# Shaping a minibinder for a TonB C-terminal domain

The target is a TonB C-terminal domain-containing protein from Bacteroidota.

Target sequence: MKYLKLILIFLCISSCDYFDKKKVYPEDIINEELKTFNWSEVDEYPNFSSCSSASTKIERKQCFQNTITKHITTYLNKKVVVVTETINDTILIKFLISETGAISIQQIQSDSLTKAQVPNINKLLENSLNDLPKILPAIKRGQEVKTEFKLPVVVKVN

The starting design is a 66-residue minibinder: PPPLKKLKKEITKKVEEEDEDGKKILTLIIRVYEDEDGKYEVYHTILYDEDGNIIFEMYIYMEFLN

Predicted starting complex, target first:
């Protein structure tokens, strides 16, 4: 009967260690599955033809980001904003690029003071997208897909 | 937590303009950052009056949403 005593001792020891090692939080499981599927990654980000000379997917993404940001900044730098009260705001703009490469503004979040001081802010931001070169849409598994990006614009006017 | 962003390069351009209110200096600072997704640029615009006061300040950068 000495093997029966060894089996009982073994089961007790395994139970304690097993429970401590097996605590897994739901966030950890979800993050592992997202990592495995890589479902948020596209084969190609939105792109301009002027960026095609970049040799890597990441360099083309950077070129796209920088081209858009430069275009909008250049437009906004030419626009004079006159205010009656000091503004200090972060305007959060969400853009959509469609499956056809059409860019549009989905959302503009700004403080109520900013909206009051710059009542044409929506039109100003829409016009900042004028004269952009043609956008090549993102590609995922051989399909053109929608993408979204956000553009925080931090504005201080005295 | 989002990855740490490292400043790689900074470029400053200044343009002097004059209007009926006096001389103004438009300063554009382009900062190049790098993260795990690559390099991106932040555009920082500062407009100064002739006394050196900041009239207007803006900075813009883009982040992709998935």
């Amino acid at each position: 009967m000495k093997y029966l005593k060894l089996i009982l001792i073994f089961l007790c020891i395994s139970s304690c260690d097993y429970f401590d090692k097996k605590k897994v939080y739901p966030e950890d499981i979800i993050n592992e599955e997202l990592k495995t599927f890589n479902w948020s990654e596209v084969d190609e980000y939105p792109n301009f033809s002027s960026c095609s000379s970049a040799s890597t997917k990441i360099e083309r993404k950077q070129c796209f980001q920088n081209t858009i940001t430069k275009h909008i900044t250049t437009y906004l730098n030419k626009k004079v904003v006159v205010v009656t009260e000091t503004i200090n705001d972060t305007i959060l703009i969400k853009f959509l690029i469609s499956e056809t490469g059409a860019i549009s503004i989905q959302q503009i979040q700004s403080d109520s003071l900013t909206k009051a001081q710059v009542p044409n802010i929506n039109k100003l931001l829409e016009n900042s997208l004028n004269d952009l070169p043609k956008i090549l849409p993102a590609i995922k598994r051989g399909q053109e897909v929608k993408t979204e990006f956000k553009l925080p614009v931090v504005v201080k006017v005295n | 937590p989002p990855p740490l962003k490292k400043l790689k390069k900074e470029i400053t351009k200044k343009v002097e303009e004059e209007d009926e209110d006096g001389k103004k200096i438009l300063t554009l600072i382009i900062r190049v950052y790098e993260d795990e997704d690559g390099k991106y640029e932040v555009y920082h615009t500062i407009l100064y009056d002739e006394d050196g006061n900041i009239i207007f300040e803006m900075y813009i950068y883009m982040e992709f949403l998935n």

The site pairs a helical face, from Lys61 to Asn77 of the target, with a strand running from Glu148 to Val157. The binder's fourth strand lies along that strand, its third crosses the helical face, and its tail loop reaches toward the target's Phe149.

All structures and outcomes here come from computation, with no affinity measured. Each trial swaps binder residues in the baseline, the best design so far, and is compared with it.

## Across the helical face

Trial 1. Is threonine 45 to serine likely to hurt the interaction with the target?

Prediction: No, it probably stays the same. Thr45, on the third strand, hydrogen-bonds to the target's Asn77 and rests against it. Serine keeps the bond without the packing, suggesting that threonine's methyl group is dispensable. The baseline stays.

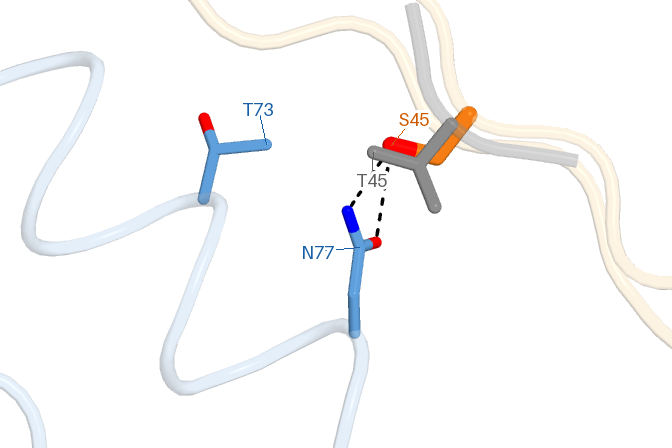
Threonine 45 to serine near the target's Thr73 and Asn77, with the old binder overlaid on the new pose, the old side chain gray, the new one orange and target residues blue. Only one of the repeated predictions is pictured each time, with dashes for its possible hydrogen bonds; the discussion ignores those that don't recur across predictions.

Trial 2. Suppose we swap leucine 28 to methionine. Would the binder be poorer?

Prediction: No, it should bind about as well. Both greasy side chains only graze the target's Thr73 and Asn77 from the second strand, so little changes. Leucine stays.

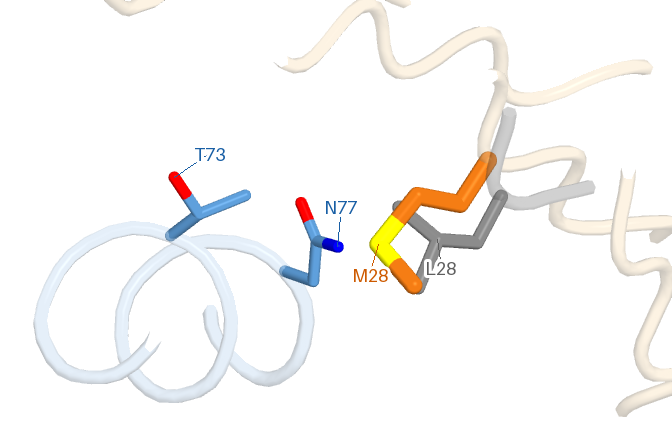
Leucine 28 to methionine, with the target's Thr73 and Asn77.

Trial 3. Hypothetically, would threonine 45 to leucine make binding worse or better?

Prediction: Worse, with no reliable placement on the target. Leucine is bulkier and lacks the hydroxyl that threonine and serine offer the target's Asn77, so this spot probably prefers a small polar residue. The swap is dropped.

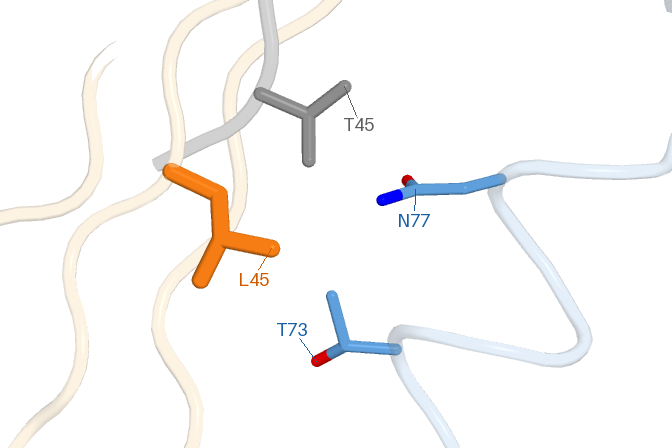
Threonine 45 to leucine, overlaid on the earlier pose beside the target's Thr73 and Asn77.

## The paired strand and its neighbors

Trial 4. What do glutamate 57 to aspartate, tyrosine 59 to leucine and methionine 62 to tyrosine do to affinity?

Prediction: They are expected to lower it, and the binding geometry becomes uncertain. In the baseline, Glu57 and Tyr59 pair backbones with the target's Lys156 and Val154, while Met62 nestles among its Phe64, Gln65, Ile68, Phe149 and Leu151. Aspartate suits strands poorly and a rigid ring might crowd Met62's niche, but no single swap can be blamed. None is kept.

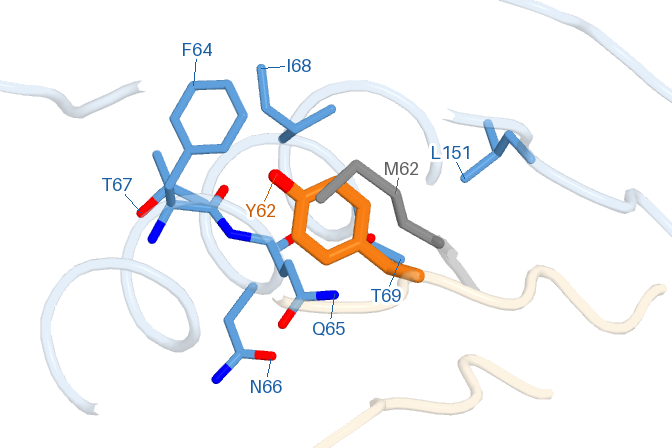
Methionine 62 to tyrosine, overlaid on the earlier pose among target residues including Phe64, Ile68 and Leu151.

Trial 5. Is tyrosine 43 to leucine likely to hurt the interaction?

Prediction: Yes, it likely does, and the variant finds no dependable pose. Tyr43 spreads from the third strand over the target's Thr69, Lys70 and Thr73. Leucine presumably cannot cover that surface as a flat ring does. Tyrosine stays.

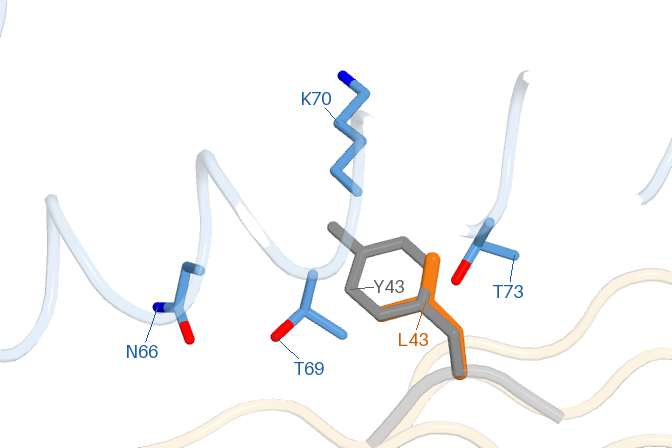
Tyrosine 43 to leucine, with the target's Asn66, Thr69, Lys70 and Thr73.

Trial 6. Suppose we combine lysine 39 to glutamate, threonine 45 to serine and isoleucine 54 to glutamate. Would the binder be poorer?

Prediction: No, it should be a better one, and it becomes the baseline. Loop residue 39 still brushes the target's Gln62, though no longer its Asn66. Ser45 keeps the bond to the target's Asn77, which the binder's Phe56 now leans on too, and Glu54 retains a backbone bond to the target's Asn158. Some tail packing is lost.

The added negative charge may suit this lysine-bearing site, but no new salt bridge appears. Serine alone made no difference, and neither glutamate is tested separately.

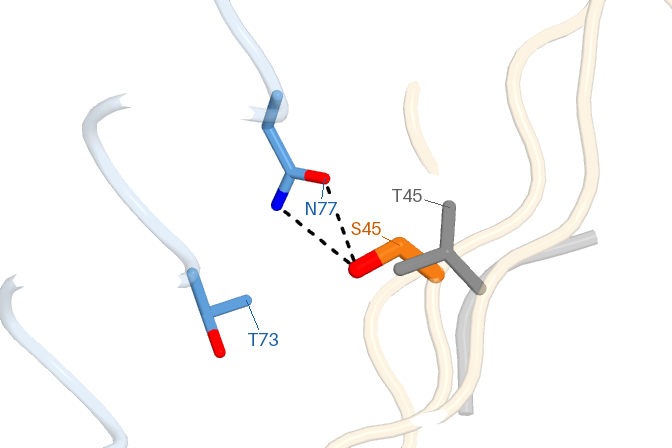
Threonine 45 to serine, with the target's Thr73 and Asn77.

Trial 7. Hypothetically, would tyrosine 43 to glutamine make binding worse or better?

Prediction: Much worse, so tyrosine stays. Gln43 still meets the target's Thr69 but gives up Lys70 and Thr73, and the binder's Glu63 loses packing against the target's strand. Small gains elsewhere do not compensate. With both a greasy and a polar replacement falling short, the broad ring seems to be what counts.

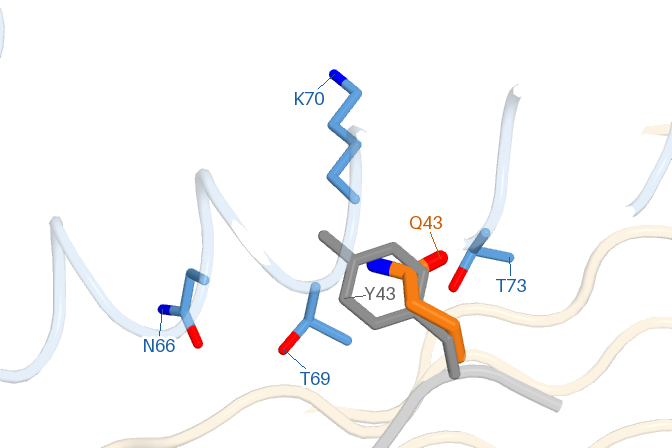
Tyrosine 43 to glutamine, with the target's Asn66, Thr69, Lys70 and Thr73.

## The first strand and the tail loop

Trial 8. What does isoleucine 11 to lysine do to affinity?

Prediction: It is expected to raise it, and Lys11 joins the baseline. Neither residue makes lasting contact with the target from the first strand, so the contacts do not explain the gain.

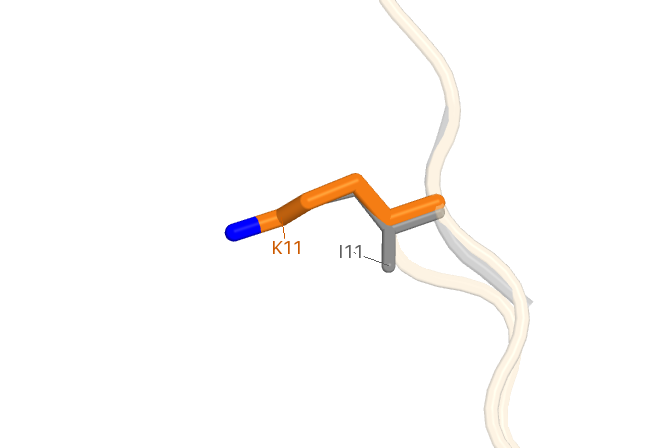
Isoleucine 11 to lysine, with no target residue close enough to draw.

Trial 9. Is methionine 62 to alanine likely to hurt the interaction?

Prediction: Yes, it likely does. In this baseline Met62 reaches from the tail to the target's Gln65, Ile68 and Phe149, whereas alanine reaches only Gln65. A long, flexible nonpolar chain appears useful for bridging helix and strand. Methionine stays.

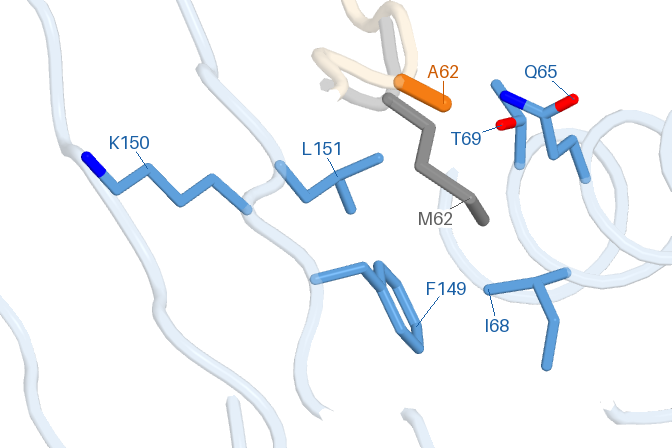
Methionine 62 to alanine, with target residues including Gln65, Ile68 and Phe149.

Trial 10. Suppose we make isoleucine 55 to leucine, phenylalanine 56 to leucine and methionine 62 to alanine together. Would the binder be poorer?

Prediction: Yes, it should be much poorer. Leu55 preserves backbone pairing with the target's Asn158. However, Leu56 only skims the target's Asn77 and Val157, where the ring sat snugly, and Ala62 hardly engages its surroundings. The loss exceeds that of alanine alone, suggesting a further cost from one or both leucines. All are dropped.

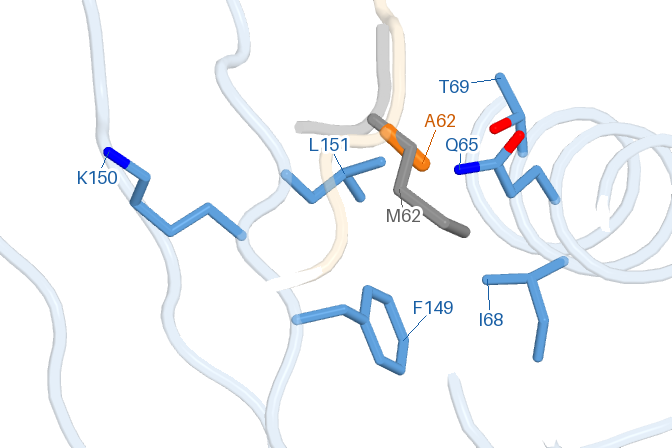
Methionine 62 to alanine, near the target's Gln65, Ile68, Phe149 and Leu151.

Trial 11. Hypothetically, would lysine 23 to glutamate, isoleucine 55 to leucine and methionine 62 to alanine make binding worse or better?

Prediction: Much worse, and the baseline stays. Second-strand residue 23 has no stable target contact either way, Leu55 still pairs with the target's Asn158, and Ala62 again abandons its Ile68 and Phe149. The contacts leave unexplained why this is worse than alanine alone. Leucine's weaker preference for strands could contribute, but that swap is never isolated.

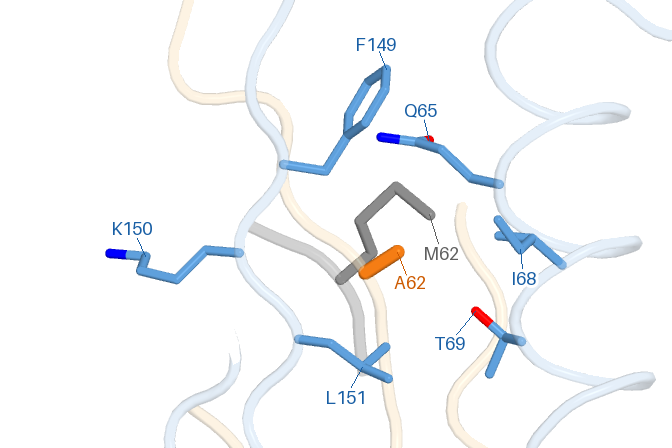
Methionine 62 to alanine, with neighboring target residues including Gln65, Ile68 and Phe149.

## Along the target's strand

Trial 12. What does phenylalanine 56 to leucine do to affinity on its own?

Prediction: It is expected to lower it sharply. Phe56 spans the target's Asn77 and Val157, while leucine makes only glancing contact with Val155, Lys156 and Val157. In this baseline, the ring's reach across to the helix seems important. Phenylalanine stays.

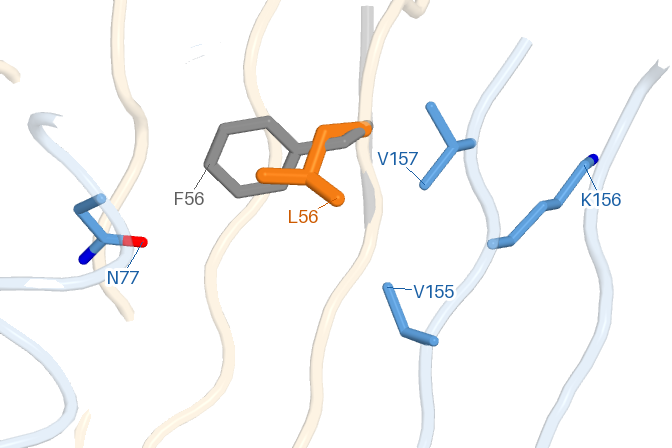
Phenylalanine 56 to leucine, with the target's Asn77, Val155, Lys156 and Val157.

Trial 13. Are leucine 26 to arginine, phenylalanine 56 to tryptophan and tyrosine 61 to histidine likely to hurt the interaction?

Prediction: Yes, probably by a lot. On the second strand, Arg26 adds hydrogen bonds to the target's Asn77, where leucine only packed. Yet Trp56 loses Asn77 while keeping Val157, and His61 loosens the tail's hold on the target's Pro152. The new bonds do not rescue the combination, and the blame cannot be divided. None is kept.

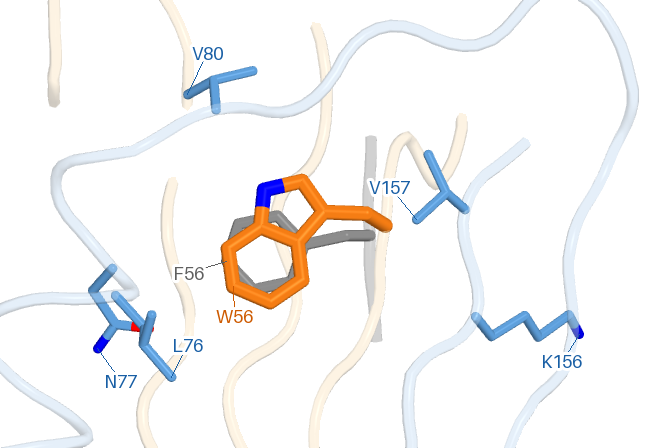
Phenylalanine 56 to tryptophan, with target residues including Leu76, Asn77 and Val157.

Trial 14. Suppose we swap glutamate 63 to aspartate. Would the binder be poorer?

Prediction: Yes, it should be poorer. Asp63 keeps the tail's backbone bond to the target's Lys150 and its contact with Pro152, and even adds packing on Lys150, so the contacts give no clear reason. Glutamate's longer reach may suit the lysine's charge, as their salt bridge in the starting design suggests. Glutamate stays.

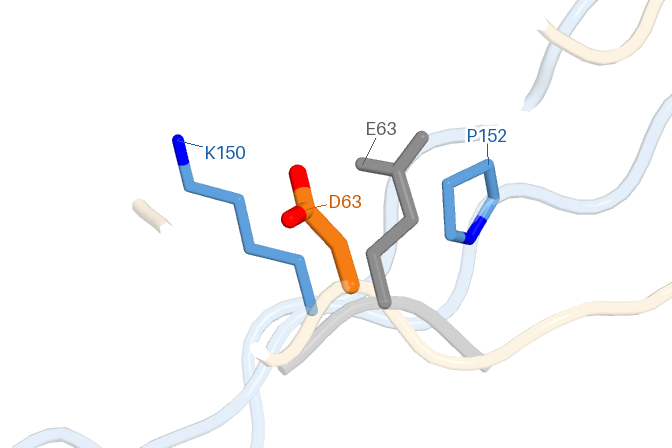
Glutamate 63 to aspartate, with the target's Lys150 and Pro152.

Trial 15. Hypothetically, would isoleucine 55 to valine, phenylalanine 56 to tyrosine and glutamate 63 to arginine make binding worse or better?

Prediction: Much worse, with the binder in a different pose. Val55 no longer pairs with the target's Asn158, and Arg63 loses the bond to its Lys150, perhaps through charge repulsion. Tyr56 moves to the target's Val80 and Val81, hydrogen-bonding to the backbone of Lys79 and Val81. Any of the swaps could drive the shift, and all are dropped.

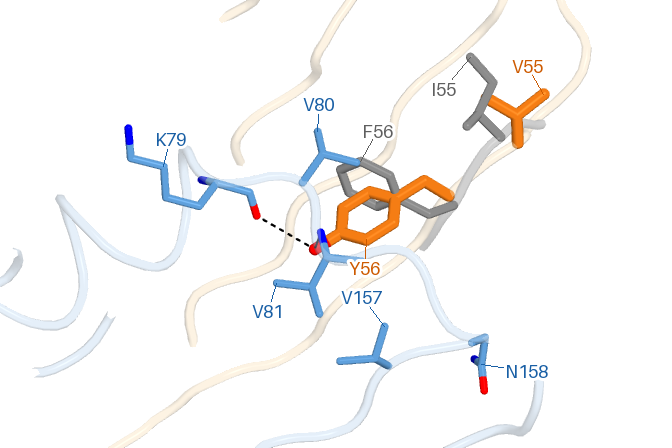
Phenylalanine 56 to tyrosine and isoleucine 55 to valine, with the old binder overlaid on the new pose near the target's Lys79, Val80, Val81, Val157 and Asn158.

## Around the edges of the site

Trial 16. What does aspartate 35 to serine do to affinity?

Prediction: It is expected to raise it, and Ser35 enters the baseline. This second-strand position has no persistent target contact before or after, so the effect is presumably indirect. The binder's Leu28 replaces Leu26 against the target's Asn77. In the tail, Met62 gains a backbone hydrogen bond to the target's Gln65, and the binder's Phe64 meets the target's Tyr45.

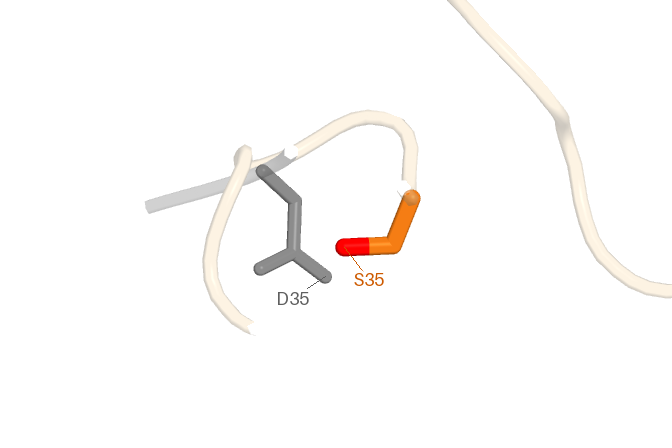
Aspartate 35 to serine, with the old binder overlaid on the new pose and no target residue close enough to draw.

Trial 17. With Ser35 in place, is phenylalanine 56 to leucine likely to hurt the interaction?

Prediction: No, it probably stays the same, unlike in trial 12. Leucine again gives up close packing on the target's Asn77 and Val157, while the binder's Glu17 picks up the target's Val80. That contact, or the adjustments accompanying Ser35, may cushion the loss. The ring's value seems to depend on context. Phenylalanine stays.

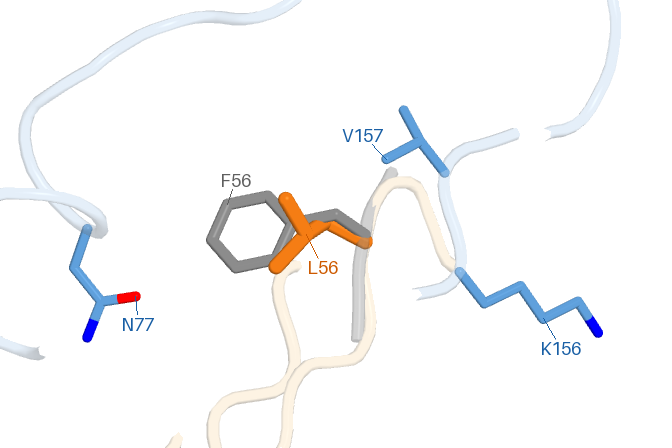
Phenylalanine 56 to leucine, with the target's Asn77, Lys156 and Val157.

Trial 18. Suppose we swap glutamate 39 to serine. Would the binder be poorer?

Prediction: No, it should bind about as well. Glu39 merely brushes the target's Gln62 and Gln65, while Ser39 makes a backbone hydrogen bond to Gln62. Negative charge here appears unnecessary in this baseline, which stays unchanged.

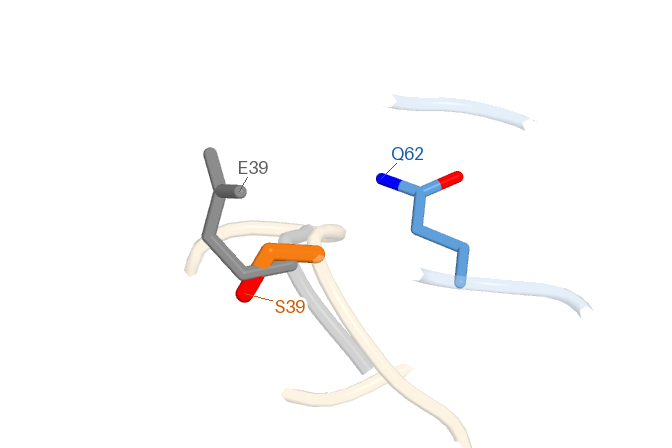
Glutamate 39 to serine, with the target's Gln62.

## What this target wants

The best design comes from trial 16 and carries Lys11, Ser35, Glu39, Ser45 and Glu54. It is predicted to bind far better than the start, with a confidently modelled interface.

Final sequence: PPPLKKLKKEKTKKVEEEDEDGKKILTLIIRVYESEDGEYEVYHSILYDEDGNEIFEMYIYMEFLN

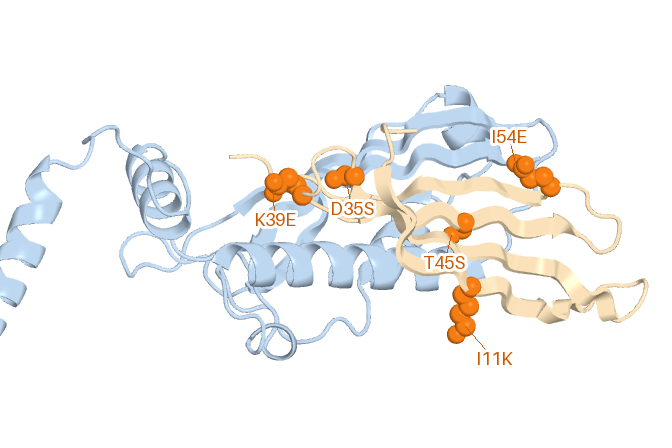
The final complex, with the target pale blue, the binder pale orange and side chains that differ from the start as orange spheres.

The predictions favor a binder whose residues 55, 57, 59, 63 and 65 pair backbones with the target from Asn158 back to Glu148. The binder's nonpolar Met58, Ile60, Phe64 and Leu65 pack alongside that pairing, though no trial swaps them.

Against the helix, the predictions favor a broad aromatic ring at binder position 43 and a small hydroxyl-bearing side chain at 45. They prefer methionine at 62 to bridge helix and strand, and glutamate at 63 beside the target's Lys150. Phenylalanine is the safest choice at 56, since leucine matches it in only one background. Positions 28 and 39 tolerate the swaps tried, and Lys11 and Ser35 help from outside the interface.

They argue against leucine or glutamine at 43, leucine at 45, and shortening residue 62 or 63. They also give little reason to trade established packing for new hydrogen bonds.